The target is the CdvA-like coiled-coil domain-containing protein from Nitrosopumilales.

Target sequence: MSELGLGEVINDLRKKIYDIKLDLDQLGGPIQDMPELITSANLLRSNEHLTKVSEKQSELISAYEQYSNSLEDITKTIFGIQNDLKNLLKEQSKLISDGKSKVSTPKKKKISKRKPSKK

Starting binder: NRIKKTLKEMLKFLDEVRIIFARFLKELEASPPGDDRENKRLTRKADRQMRRAFLRAIRRILQ

All structures and outcomes described here are computed predictions rather than measurements.

## L14M and L28V

L14M with L28V: a predicted impairment relative to the starting binder, which remains the parent. In the parent's first helix, Leu14 rests against target Ile81 and Gln82, while Leu28 packs against target Arg14 and hydrogen-bonds to it through the binder backbone. Both mutations keep hydrophobic character but alter shape. The variant has no reliable pose, so the cause is unresolved.

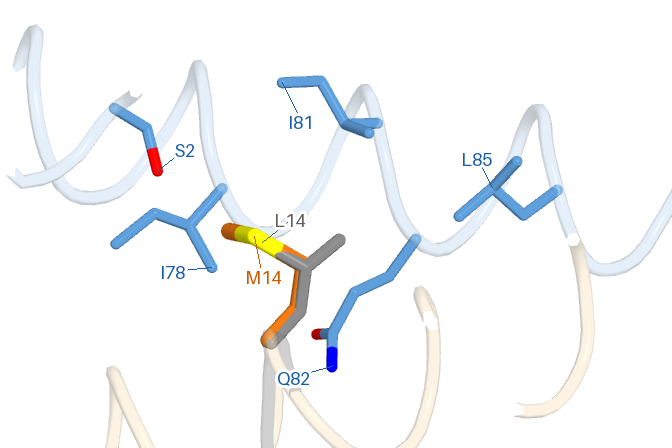
L14M overlaid on the parent's pose near target Ile81 and Gln82, with the old side chain gray, the new one orange and target residues blue. The close-ups each come from a single predicted structure, whose polar contacts are dashed; the text follows the consensus of the predictions, so the two can differ.

## L11H and S31M

Carrying L11H and S31M, the binder is predicted to fall far short of the parent. Its Leu11 ordinarily lies against target Gln82, Leu85 and Lys86, and its Ser31 backbone hydrogen-bonds to target Arg14 from the loop. Polar histidine may suit the leucine's site poorly, but the new contacts are uncertain and either mutation could be responsible.

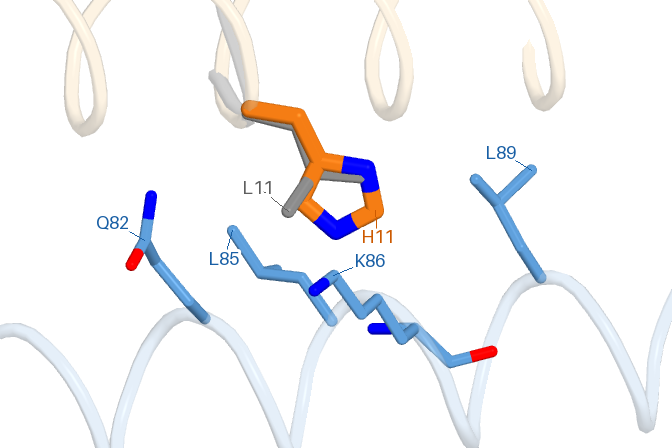
L11H overlaid on the parent's pose beside target Gln82, Leu85 and Lys86.

## G34E

Owing to G34E, the modelled complex strengthens. Gly34 in the binder's loop only grazes target Tyr18, whereas glutamate packs against it, plausibly by offering its methylene groups to the ring. This variant becomes the parent.

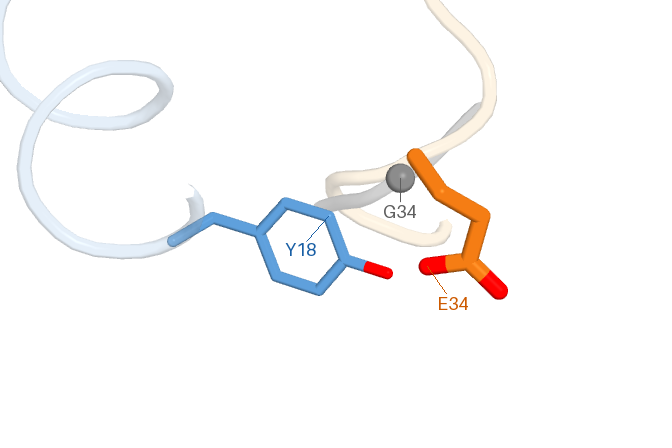
G34E beside target Tyr18.

## E29I and D47F

E29I with D47F: a large predicted impairment. Binder Glu29 hardly reaches target Arg14, but Asp47, in the second helix, hydrogen-bonds to the backbone of target Leu6, Gly7 and Glu8. A carboxylate suits the exposed amides at the start of a helix, and phenylalanine cannot make such bonds. That loss is a plausible cause, although the paired mutations yield no dependable pose.

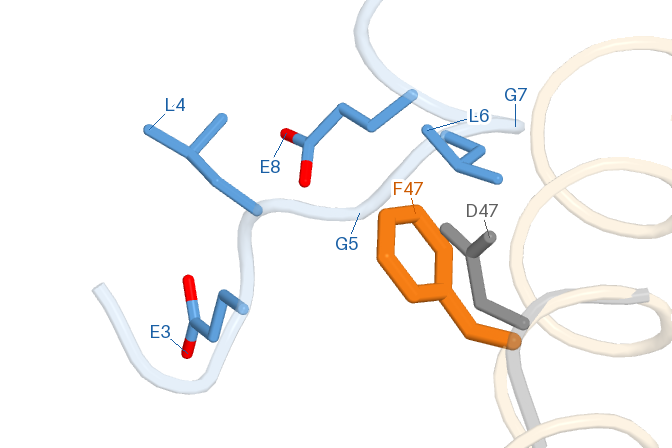
D47F overlaid on the parent's pose near target Gly5, Leu6, Gly7 and Glu8.

## N39L

The binder carrying N39L greatly underperforms the parent in predicted binding. Asn39, in its second helix, makes only glancing contact with target Asn11 and Arg14, and the variant cannot be placed reliably. These contacts do not explain so large an effect.

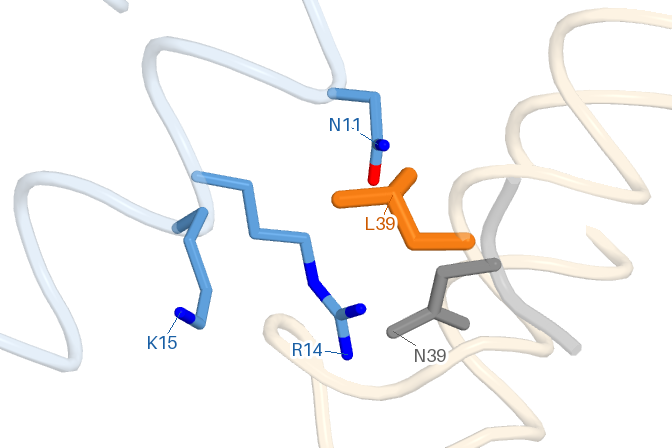
N39L overlaid on the parent's pose near target Asn11, Arg14 and Lys15.

## L28K and D47E

With L28K and D47E, the modelled complex weakens sharply, and its geometry is uncertain. Replacing binder Leu28 with lysine would put a positive charge beside target Arg14. Glutamate keeps the charge of binder Asp47 but may be too long to meet the same target backbone groups. Either could account for the loss.

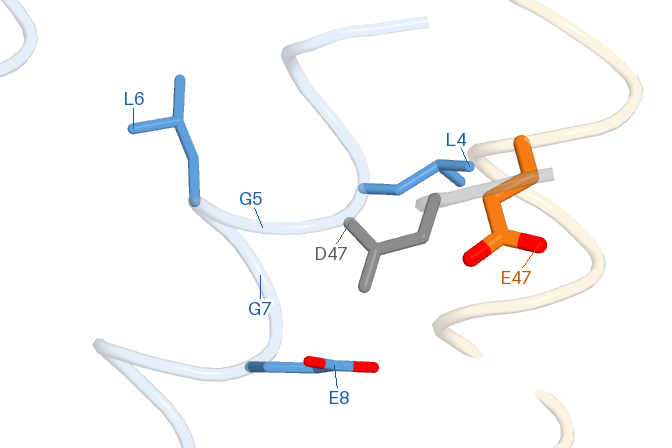
D47E beside target Gly5, Leu6, Gly7 and Glu8.

## L11Y and R18M

L11Y with R18M: a predicted wash. Binder Tyr11 retains packing with target Gln82 and Leu85, loses Lys86 and adds a backbone hydrogen bond to Gln82. Binder Met18 still meets target Ile78 but gives up arginine's contact with Phe79 and hydrogen bond to Gln82. Gains and losses may cancel, and neither mutation is kept.

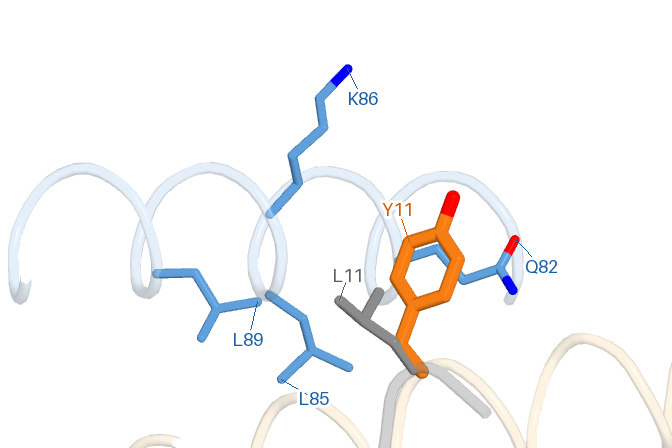
L11Y among target Gln82, Leu85, Lys86 and Leu89.

## L28W and P33I

Bearing L28W and P33I, the binder is expected to bind far less well than the parent. Its Leu28 and Pro33 both lie against target Arg14 beforehand, and the proline also meets target Tyr18. Tryptophan may crowd this site, or losing proline may loosen the loop, but no trustworthy pose distinguishes these possibilities.

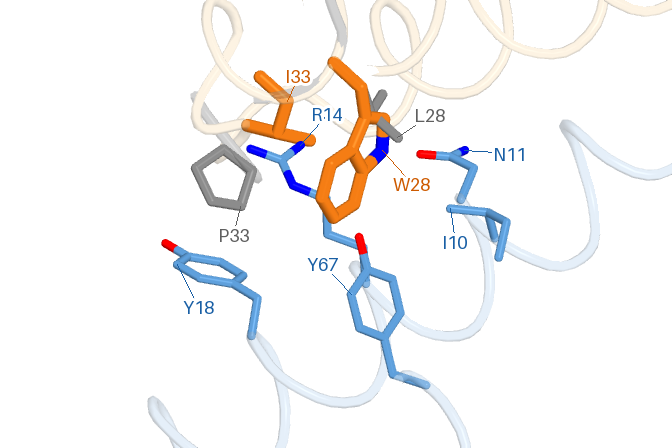
L28W and P33I overlaid on the parent's pose near target Asn11, Arg14 and Tyr18.

## L11Y and F24H

With L11Y and F24H, the predicted complex becomes much weaker and has no well-defined arrangement. In the parent, Leu11 sits by target Leu85, and Phe24 covers target Gly7 and Ile10. Since L11Y is tolerated alongside R18M, suspicion falls on F24H, which would set a polar ring on a nonpolar patch.

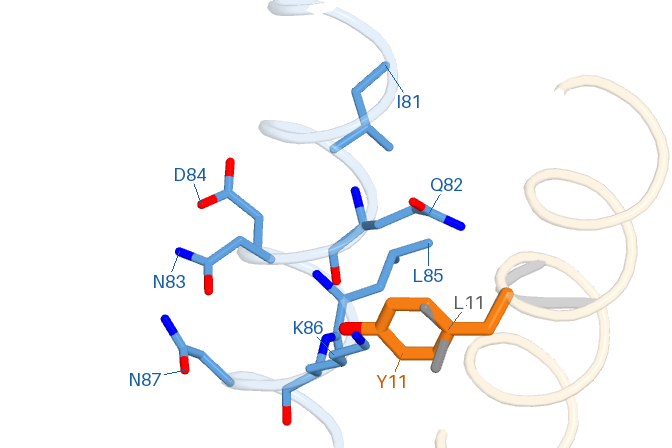
L11Y overlaid on the parent's pose near target Gln82, Leu85 and Lys86.

## F24A and L25V

F24A with L25V: a severe impairment in predicted binding. Binder Ala24 makes no lasting contact where phenylalanine covered target Gly7 and Ile10. Binder Val25 merely brushes target Ile10, Tyr67 and Leu71, where leucine packed against Leu71. Binder Asp47 also loses its contact with target Gly5 and its bond to the Glu8 backbone, suggesting that the smaller side chains unsettle neighbouring interactions.

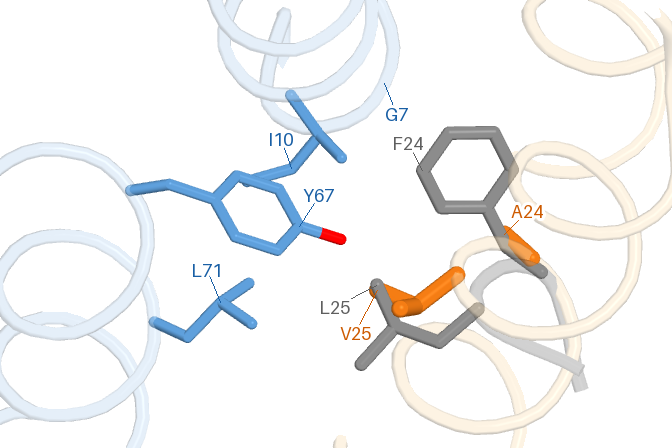
F24A and L25V facing target Gly7, Ile10, Tyr67 and Leu71.

## L28E and N39H

The binder with L28E and N39H trails the parent by a wide margin in computed binding. Glutamate in place of binder Leu28 could in principle pair with target Arg14, but no credible pose supports this. Lost leucine packing may matter, as may replacing binder Asn39, which is sensitive despite its scant contact.

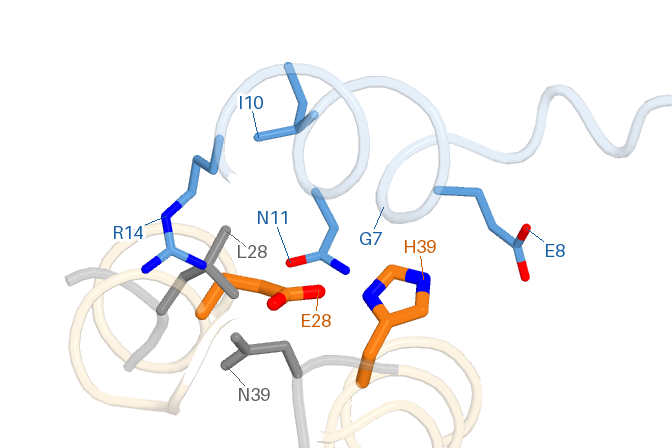
L28E and N39H near target Ile10, Asn11 and Arg14.

## E34H

Owing to E34H, the modelled complex weakens greatly. Binder His34 keeps the contact with target Tyr18, adds Lys15 and hydrogen-bonds to Asp19. Binder Asp36 gains a salt bridge to target Lys15, and binder Leu25 reaches target Ile10. However, binder Phe21, Phe24 and Thr43 lose target Leu71, Ile10 and Glu8, respectively. The new contacts appear to come at the expense of more valuable helix packing.

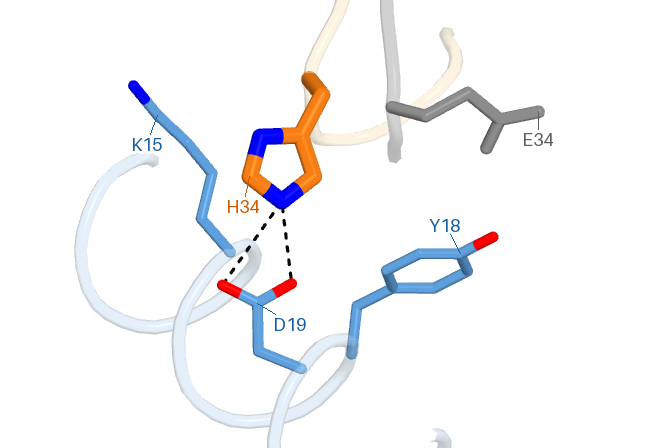
E34H beside target Lys15, Tyr18 and Asp19.

## I3L and S31P

I3L with S31P: a large expected impairment. In the parent, Ile3 touches target Gln92 and the Ser31 backbone bonds to target Arg14. Proline restricts backbone geometry and might disturb that bond, but the variant's placement is uncertain and a contribution from I3L cannot be excluded.

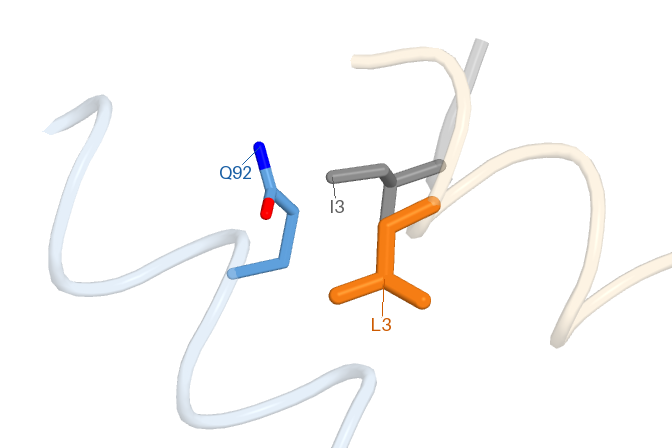
I3L overlaid on the parent's pose beside target Gln92.

## I3E and E34Y

Carrying I3E and E34Y, the binder falls far below the parent in predicted binding. Its Glu3 retains little of isoleucine's contact with target Gln92, while its Tyr34 extends beyond target Tyr18 to Lys15 and hydrogen-bonds to Asp19. Binder Asn1 and Pro33 gain hydrogen bonds too, yet binder Phe21 loses target Leu6 and Leu71, and binder Phe24 loses target Ile10. As with E34H, extra polar bonds seem a poor exchange for phenylalanine packing.

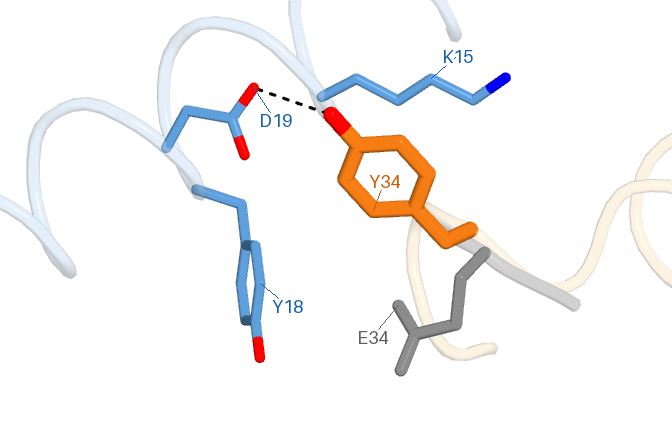
E34Y near target Lys15, Tyr18 and Asp19, with the parent overlaid on the variant's pose.

## K4I and D15T

With K4I and D15T, the predicted complex strengthens. Where binder Lys4 met only target Leu89, isoleucine also reaches Gln92 and Ile96. Binder Thr15 preserves aspartate's hydrogen bond to target Gln82, and binder Met10 gains contact with target Leu85. Broader hydrophobic coverage may explain the gain, though neither mutation is tested alone. Both join G34E in the new parent.

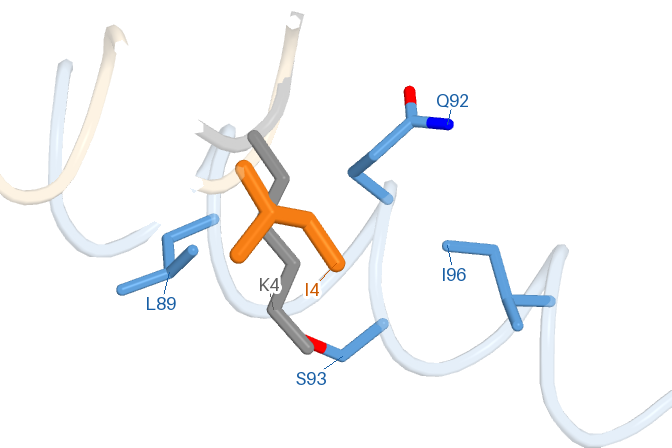
K4I beside target Leu89, Gln92, Ser93 and Ile96.

## L7I and T43A

L7I with T43A: a predicted improvement. Binder Ile7 keeps leucine's contacts with target Leu88 and Leu89 and adds Leu85, which binder Met10 relinquishes. Binder Ala43 stays against target Gly7 and Glu8 but loses Asn11. Binder Arg44 now forms a salt bridge with target Glu8, and binder Asp36 meets target Lys15. Alanine may let the second helix settle more favorably, but the two effects cannot be separated. Both mutations are kept.

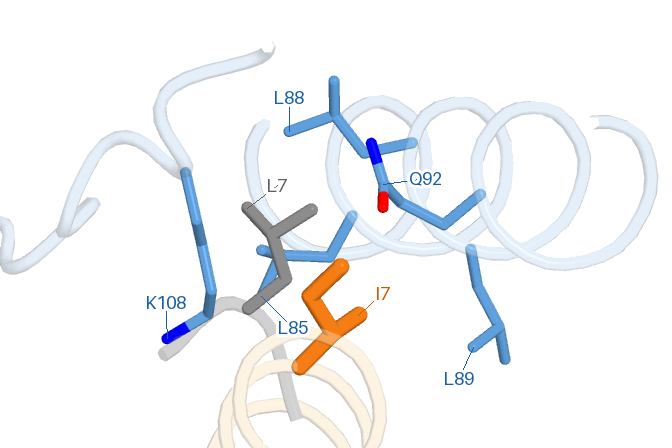
L7I among target Leu85, Leu88, Leu89 and Gln92.

## What the target wants

The best design combines K4I, L7I, D15T, G34E and T43A. Its interface is modelled with confidence, and its predicted binding is far better than that of the starting binder.

Final binder: NRIIKTIKEMLKFLTEVRIIFARFLKELEASPPEDDRENKRLARKADRQMRRAFLRAIRRILQ

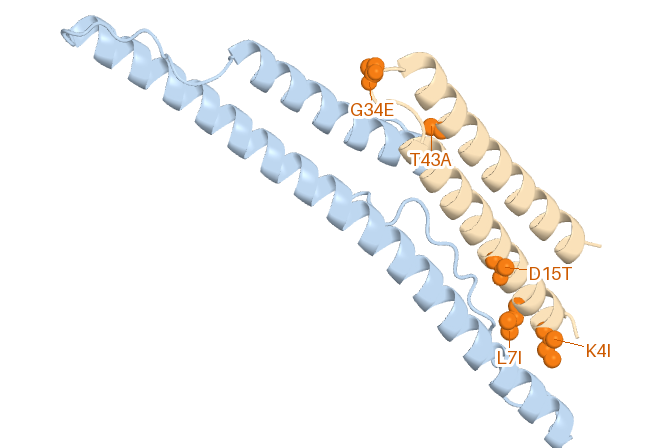
The whole final complex, with the target pale blue, the binder pale orange and side chains that differ from the start as orange spheres.

The predictions favor a long hydrophobic face on the binder's first helix. Aliphatic side chains at binder positions 3, 4, 7, 11 and 14 follow the target from Ile78 to Ile96, with binder Thr15 and Arg18 hydrogen-bonding to target Gln82. Tyrosine at 11 and methionine at 18 are tolerated together. Large nonpolar residues at binder positions 21, 24 and 25 cover the patch around target Ile10 and Leu71.

Around target Arg14 and Tyr18, the favored binder residues are Leu28, Ser31, Pro33 and Glu34. In the second helix, the models favor retaining Asn39, a small residue at 43, Arg44 opposite target Glu8, and Asp47 against the start of the target helix. They disfavor aromatic residues at binder position 34 and, on the evidence of paired mutations only, shrinking positions 24 and 25 or replacing Leu28, Ser31 or Asp47. Added loop contacts appear worthwhile only when the helix packing survives.